The target is an Ig-like domain-containing protein from Phaeodactylibacter.

Target sequence: MKNKFLLLTWLLAVPLLWVGCDKPLFKPDRGSIAQPNELPPITTTGEGNFACKINGVNWQRCGGGFLQSSILGNWSPNYKIFQISGMRRSCEGFDDSVYIAAYVDSVGRYSLHDAFYNDRNHPCQESSDPSRLLEGADNWVEILNLDTDEFIVSGTFQCTVVDDNCGDTLFITDGRFDYDWAN

Starting minibinder: MKFDLNFSSPEEEIDFYRLLPLAEFENGDKSPADIFEAVLKNSEGFSESLKRQIEEVKEKVSQ

This is the structural model for those sequences.
């Protein structure tokens, strides 16, 4: 059979399928442990999720500091103020945060009163000088659960912020949070 | 995290919670007390009552 050497070459060519099996060569352009390729699901049970997309790039809270969490939020029954921030700190070299605030009294959709993105590593942004909410954009939070017995606030959000120092516009989309603000 | 703070206005409560992530961002590698010290450095618009309460929180977290 004149193809016996080609069969051996063909058997050596079968290991070329190994290219697809070498996981280090396909390292996470798709994501990482701290920044997975998929956002966490939208939940209403206080699971501690906070995530969004920024300019189409997945963004998920990770790490923590001396306050021991990368999520900090509150709902005030006296003033009906909802505020939440997520941070990426001490995880994969990120050092940034997202903040939103609105007046909220129940389940429903509300215009954001304030929002920012801040990135300490951005070359033209200072840590004390965050982006600002772009007035007139589609800036909202939807509260899906506000449970004052279990201290759970959950919802989705979307906004546009402007970094005046960099001249950048950031589209924050697909936002979701599910937070237990007790303790 | 929840703080036992009494705010004199809704604007004061918003300003405090907005300032916290920025202060932690600058000082989070140091200590909780340094975070609240940074809040106090930027507290020109806060009532004297809130400033005193923040000083008390700072002292508590220093222990």
């Amino acid at each position: 059979m004149k193809n016996k050497f080609l069969l051996l070459t063909w058997l050596l060519a079968v290991p070329l399928l190994w290219v697809g099996c070498d996981k280090p060569l396909f390292k996470p352009d798709r994501g990482s442990i701290a920044q997975p390729n998929e956002l966490p699901p939208i939940t209403t049970t206080g699971e501690g999720n906070f995530a969004c997309k920024i300019n189409g790039v997945n963004w998920q809270r990770c790490g923590g500091g001396f306050l021991q969490s990368s999520i900090l939020g509150n709902w005030s029954p006296n003033y009906k103020i909802f505020q939440i921030s997520g941070m990426r700190r001490s995880c994969e070299g990120f050092d940034d945060s997202v903040y939103i605030a609105a007046y909220v009294d129940s389940v429903g959709r509300y215009s954001l009163h304030d929002a920012f993105y801040n990135d300490r590593n951005h070359p033209c942004q200072e840590s004390s000088d965050p982006s600002r909410l772009l007035e007139g954009a589609d800036n909202w939070v939807e509260i899906l659960n506000l449970d004052t017995d279990e201290f759970i606030v959950s919802g989705t959000f979307q906004c546009t912020v402007v970094d005046d120092n960099c001249g950048d516009t950031l589209f924050i989309t697909d936002g979701r949070f599910d937070y237990d603000w007790a303790n | 995290m929840k703080f036992d703070l009494n705010f004199s206005s809704p604007e004061e409560e918003i300003d405090f919670y907005r300032l916290l992530p920025l202060a932690e961002f600058e000082n989070g590698d140091k200590s909780p007390a340094d975070i609240f010290e940074a809040v106090l450095k930027n507290s020109e618009g806060f009532s004297e009552s809130l400033k005193r309460q923040i000083e008390e929180v700072k002292e508590k977290v220093s222990q």

All structures and binding outcomes here are computer predictions, not measurements.

Problem 1. The binder receives Ser9Met, Arg18Glu and Leu20Phe. Its Ser9 backbone hydrogen-bonds to target Tyr79, Arg18 forms a salt bridge with target Asp114 while touching Tyr99 and Phe116, and Leu20 rests on target Leu72. How does predicted binding shift, if at all?

Solution. It shifts sharply downward, and the binder cannot be placed reliably. Charge repulsion from target Asp114 is a plausible cause, though no edit is isolated. Only edits from an improving trial are carried forward, so the starting design remains the parent sequence.

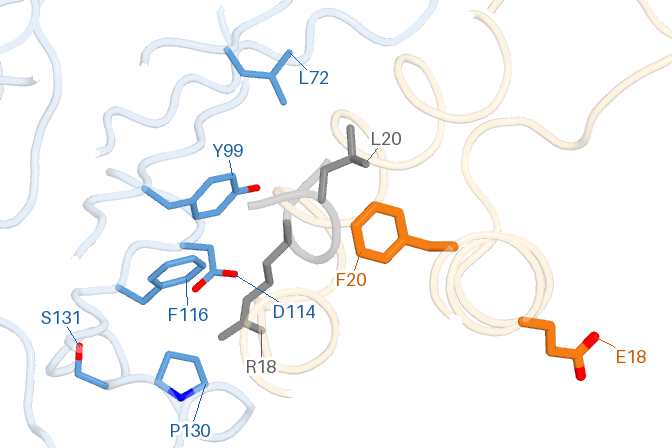
Arg18Glu and Leu20Phe overlaid on the earlier pose near target Leu72, Asp114 and Phe116, with old side chains gray, new ones orange and target residues blue. Dashes in these pictures mark polar contacts in a single prediction; the description keeps to bonds found in a majority of the models.

Problem 2. Pro21, in the binder's first helix, sits against Ser85 on a target strand. Does Pro21Phe give the target a stronger predicted partner than the parent sequence?

Solution. No, a far weaker one, with no dependable placement. The ring is probably too bulky for this spot.

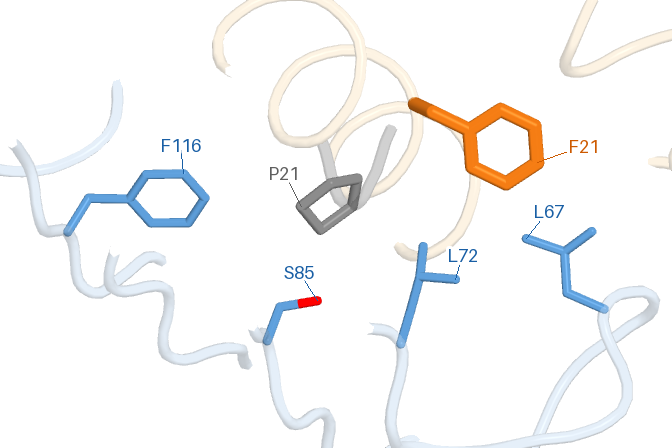
Pro21Phe overlaid on the earlier pose near target Leu72, Ser85 and Phe116.

Problem 3. One helical turn earlier, binder Tyr17 lies against target Asn74 and Gln83. Is Tyr17Leu predicted to strengthen or weaken binding?

Solution. It is predicted to weaken it greatly, leaving the pose uncertain. Leucine lacks the flat ring and hydroxyl that may suit these polar neighbors.

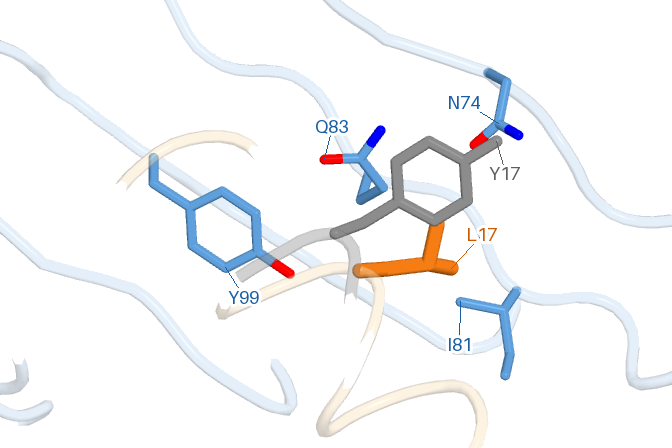
Tyr17Leu beside target Asn74, Ile81 and Gln83.

Problem 4. Binder Ile14 nestles against target Ile81, Tyr103 and His113, Lys2 grazes target Trp181 and Asn183, and Lys60 has no lasting contact. What is the likely effect of Lys2Ser, Ile14Lys and Lys60Glu?

Solution. Likely a loss in binding, with no trustworthy pose. Placing a charge on a largely hydrophobic patch may be costly, but the other edits could contribute.

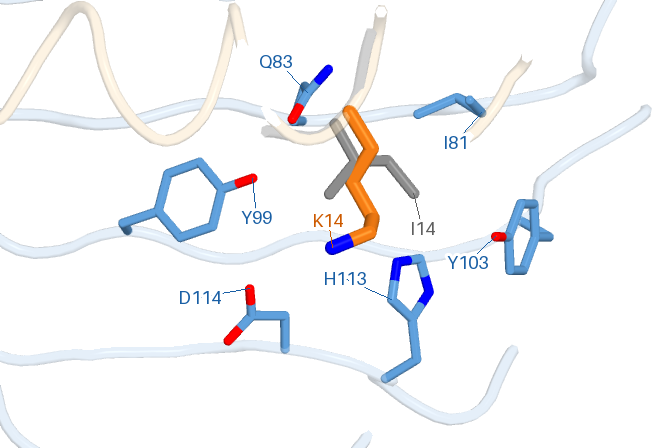
Ile14Lys beside target Ile81, Tyr103 and His113.

Problem 5. In the binder's opening loop, the Phe7 backbone hydrogen-bonds to target Tyr79, which Ser8 brushes. Binder Lys30 has no steady partner. Up, down or flat: where do Phe7Trp, Ser8Leu and Lys30Trp send predicted binding?

Solution. Down. In a shifted pose, Trp30 meets target Gln68, Leu72 and Arg89. Binder Leu8 gains a backbone bond to Tyr79, but positions 7 and 9 lose theirs. The new contacts apparently fail to repay the disturbance.

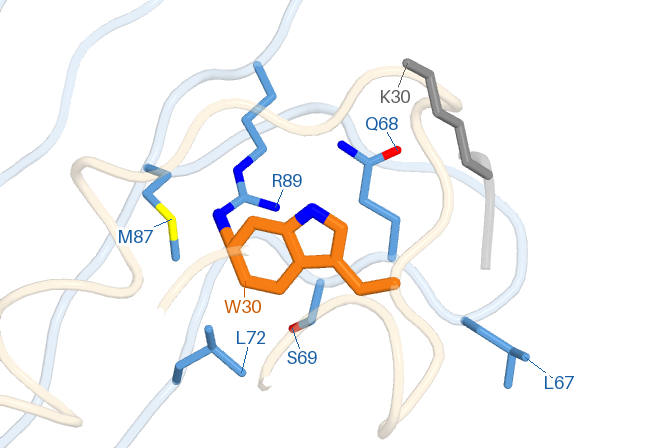
Lys30Trp near target Gln68, Leu72 and Arg89, with the old binder overlaid on the new pose.

Problem 6. Binder Arg18 and Asp29 form salt bridges with target Asp114 and Arg89 respectively, while Gly28 skims target Phe66 and Arg89. How does computed binding shift with Arg18Glu, Gly28Asp and Asp29Tyr?

Solution. It shifts steeply downward, and no clear pose emerges. The binder gives up its half of both salt bridges. Both trials with Arg18Glu so far fare badly, which casts suspicion on that reversal without isolating it.

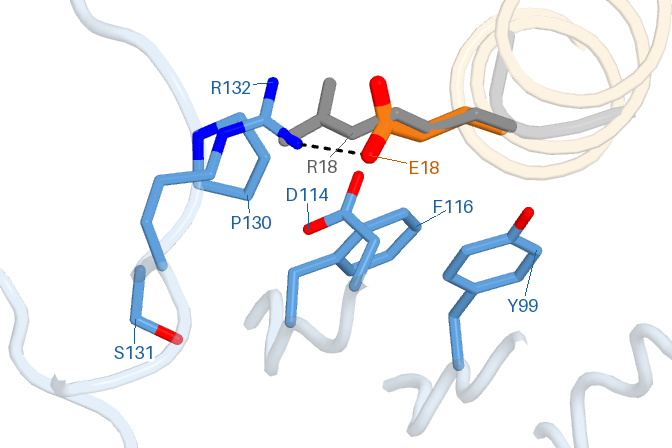
Arg18Glu beside target Tyr99, Asp114 and Phe116.

Problem 7. Ile14Leu changes the binder side chain facing target Ile81, Tyr103 and His113. Is the result expected to be a stronger partner?

Solution. Yes, a stronger predicted partner, and it becomes the parent sequence. Leu14 touches target Ile81, His113 and Gln83, with a backbone hydrogen bond to the last. Elsewhere, binder Phe3 reaches target Leu72. Leucine branches farther from the backbone than isoleucine, which may suit both the patch and the helix.

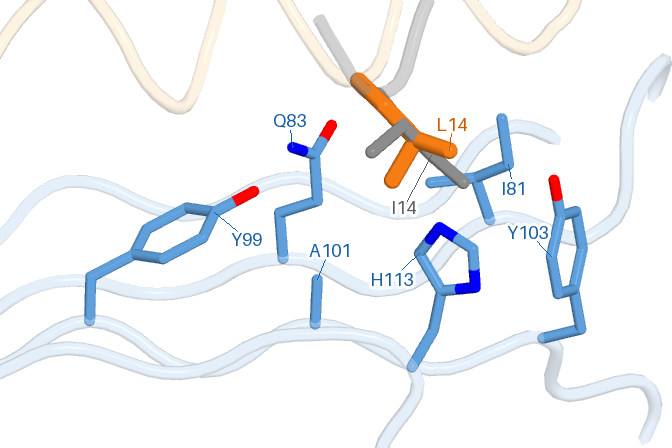
Ile14Leu among target Ile81, Gln83, Tyr103 and His113.

Problem 8. Binder Pro21 now touches target Ser85 and Phe116. In this background, is Pro21Phe predicted to strengthen or weaken binding?

Solution. It is predicted to weaken it. The ring reaches target Leu72, Gly73, Gln83, Ile84, Ser85 and Tyr99, but the binder moves, and its Phe7 and Glu13 lose hydrogen bonds to target Tyr79 and Asn74. Making room for the ring seems to cost more than it returns.

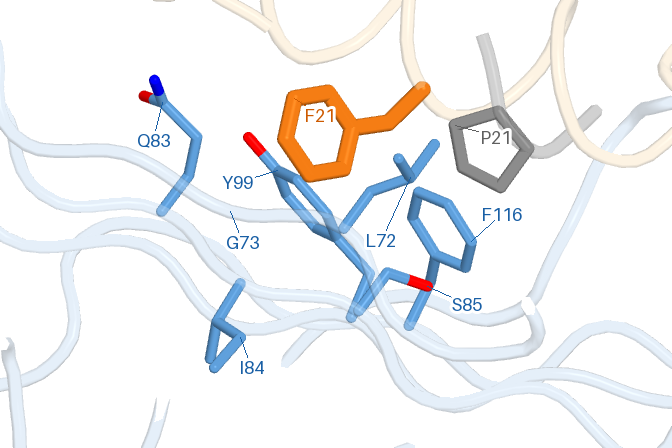
Pro21Phe among target Leu72, Gln83, Ser85 and Tyr99.

Problem 9. Binder Glu24 contacts target Gly65, Phe66 and Met87, hydrogen-bonding to the Phe66 backbone. Binder Leu14 meets target Ile81, Gln83 and His113, while Asn6 has no stable contact. What is the likely effect of Asn6Asp, Leu14Ile and Glu24Tyr?

Solution. A loss in binding is expected. Tyr24 leans on target Met87 and Arg89 without the Phe66 bond, and Ile14 lacks the contact with target His113. Undoing the favorable leucine edit probably explains some of the decline.

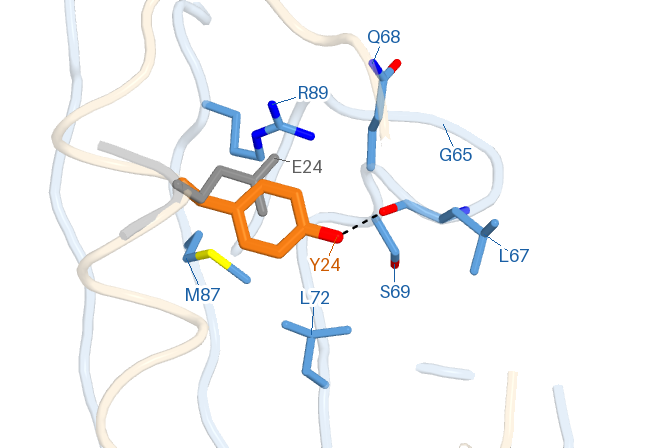
Glu24Tyr near target Gly65, Met87 and Arg89.

Problem 10. Pro10, at the start of the binder's first helix, rests on target Tyr79. Does Pro10Trp leave modelled binding up, down or flat?

Solution. Far down, with the binder's position unresolved. Tryptophan may crowd a site that suits proline's compact, rigid ring.

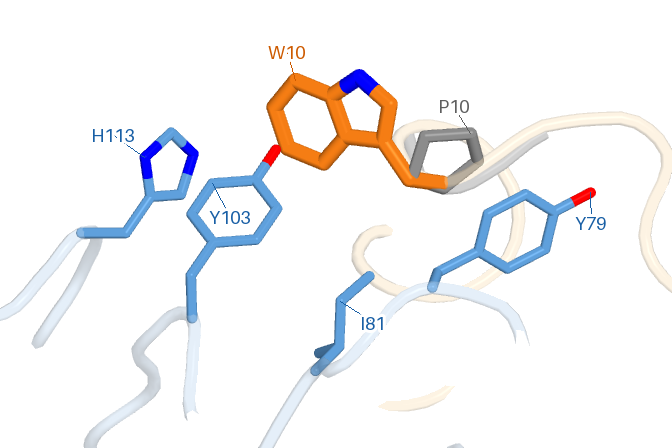
Pro10Trp near target Tyr79 and Tyr103.

Problem 11. Leu14Ser shortens the binder side chain lying against target Ile81, Gln83 and His113. Which way, if any, does predicted binding move?

Solution. It moves strongly downward. Ser14 only grazes those residues and target Tyr99, suggesting that a small polar group cannot fill the space leucine occupies.

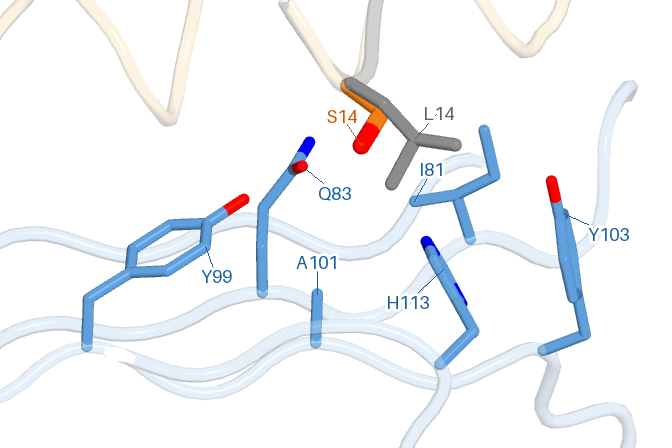
Leu14Ser beside target Ile81, Gln83 and His113.

Problem 12. Binder Leu22 presses against target Phe116, Asn118 and Pro130. Does Leu22Val make a stronger predicted partner?

Solution. No, a weaker one. Of those contacts Val22 keeps only Phe116, and binder Leu14 loses hold of target Gln83. Valine is probably too short to span its patch.

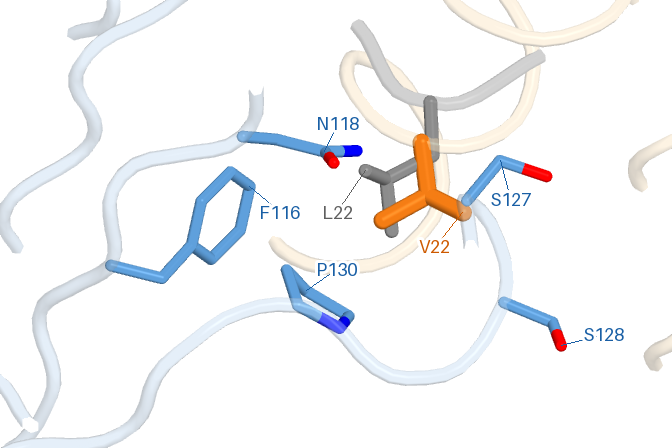
Leu22Val beside target Phe116, Asn118 and Pro130.

Problem 13. Binder Glu24 contacts target Gly65, Phe66 and Met87, Glu26 hydrogen-bonds to target Ser127, and Phe36, in the second helix, has no regular target contact. Are Glu24Ala, Glu26Asp and Phe36Ile predicted to strengthen or weaken binding?

Solution. Neither; predicted binding stays about the same, and the edits are dropped. The pose adjusts, with the Ala24 backbone bonding to target Arg89 and Asp26 scarcely reaching target Arg120 and Ser127. Gains elsewhere, including a bond from binder Tyr17 to target Asn74, may offset the losses.

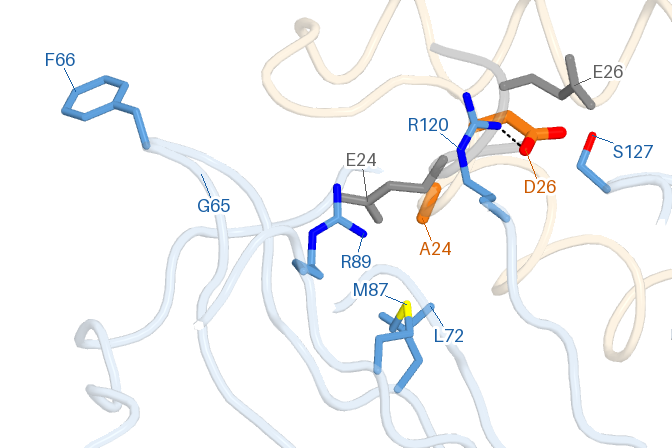
Glu24Ala and Glu26Asp near target Phe66, Arg89 and Ser127.

Problem 14. Binder Lys2 touches target Ala182 and shares a backbone hydrogen bond with target Trp181. Binder Pro21 meets target Ser85 and Phe116, while Lys30 has no persistent contact. What is the likely effect of Lys2Met, Pro21Asn and Lys30Glu?

Solution. A gain in binding is expected, and all three edits enter the parent sequence. In a shifted pose, Asn21 hydrogen-bonds to target Gln83 and Ser85 and touches Tyr99, while Met2 and Glu30 make no steady contact. A small amide plausibly suits these polar strand residues, though its contribution is not isolated.

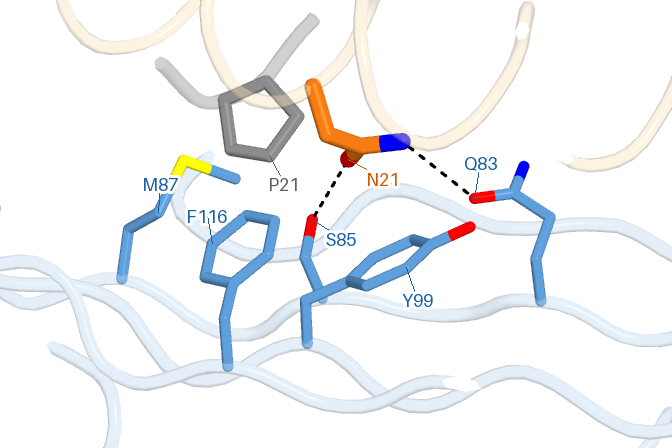
Pro21Asn beside target Gln83, Ser85 and Tyr99.

Problem 15. Binder Phe7 hydrogen-bonds through its backbone to target Tyr79. Up, down or flat: how does Phe7Asp affect computed binding?

Solution. Down. The pose moves and Asp7 holds no lasting contact. Because the lost bond involves the backbone, phenylalanine may act indirectly by positioning the loop.

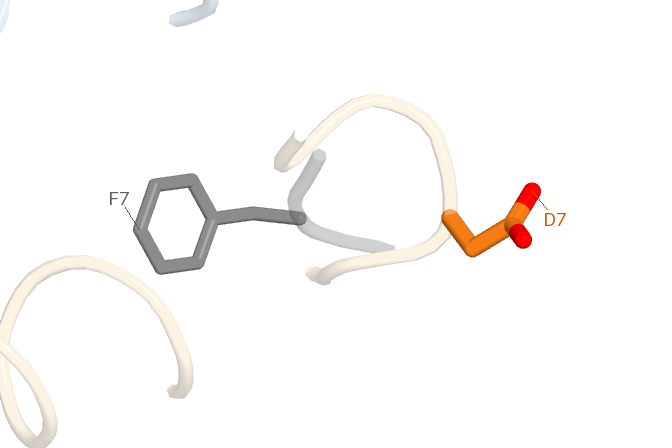
Phe7Asp with the old binder overlaid on the new pose and no target residue close enough to draw.

Problem 16. The backbone of binder Ser8 now also bonds to target Tyr79. How does predicted binding shift, if at all, with Ser8Lys?

Solution. It does not shift appreciably, so the parent sequence stands. Lys8 merely brushes Tyr79, suggesting that this particular bond is dispensable.

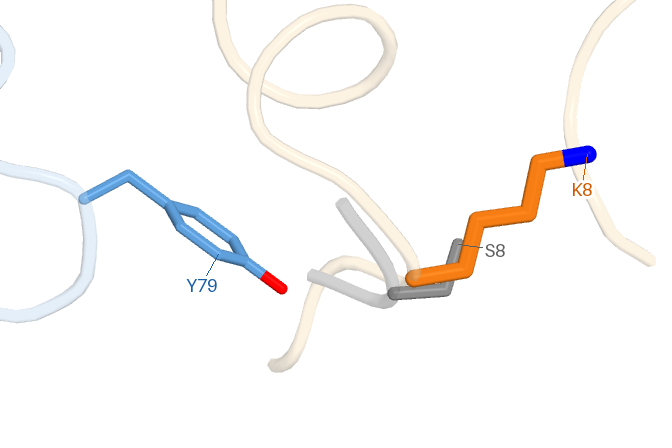
Ser8Lys beside target Tyr79.

Problem 17. Binder Ser8 bonds to target Tyr79, Asn21 bonds to target Gln83 and Ser85, and Ala38 has no consistent target contact. Do Ser8Lys, Asn21Phe and Ala38Gly give a stronger predicted partner?

Solution. No, a weaker one. The binder shifts, and Phe21 touches target Leu72, Gly73, Gln83, Ser85 and Tyr99 without asparagine's hydrogen bonds. Ser8Lys alone is neutral, so Phe21 is the likeliest cause, although Gly38 could also loosen the second helix.

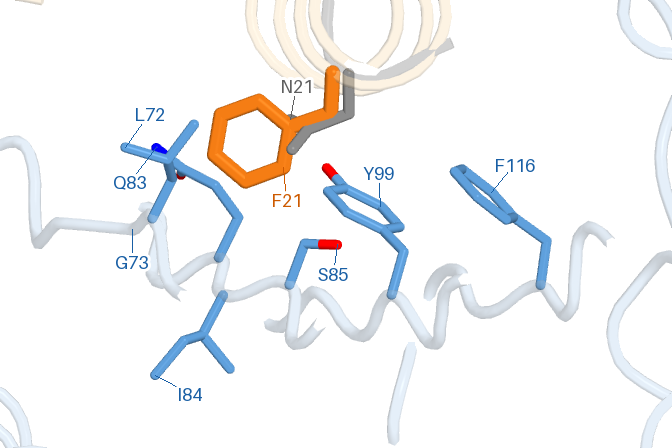
Asn21Phe among target Leu72, Gln83, Ser85 and Tyr99.

The best design comes from trial 14, carries Lys2Met, Ile14Leu, Pro21Asn and Lys30Glu, and is predicted to bind far better than the start.

Final sequence: MMFDLNFSSPEEELDFYRLLNLAEFENGDESPADIFEAVLKNSEGFSESLKRQIEEVKEKVSQ

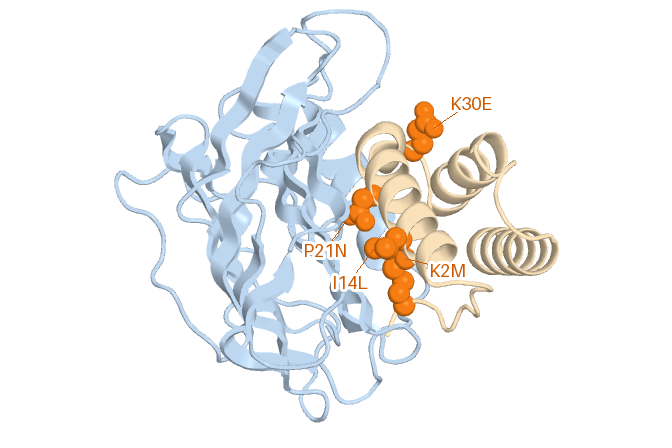
The final complex, with the target pale blue, the binder pale orange and side chains that differ from the start as orange spheres.

The predictions favor a binder whose first helix lies across the target's strands with closely fitted side chains. They prefer leucine at binder position 14, against target Ile81, Tyr103 and His113, and at 22, against target Phe116 and Pro130. Between these, they favor binder Tyr17 by target Asn74 and Gln83. Combined edits also point to Arg18 opposite target Asp114, and to a small hydrogen-bonding residue, Asn21, at target Gln83 and Ser85.

Near target Tyr79, the predictions favor keeping binder Phe7 and compact Pro10. At the helix's other end, binder Phe25 contacts target Met87, Asp95, Asp96, Ser97 and Arg120, but no trial tests it. Binder positions 8, 24 and 26 tolerate some change. The predictions disfavor bulky rings at 10 and 21, shorter side chains at 14, 17 and 22, and probably a charge at 14 or an acid at 18.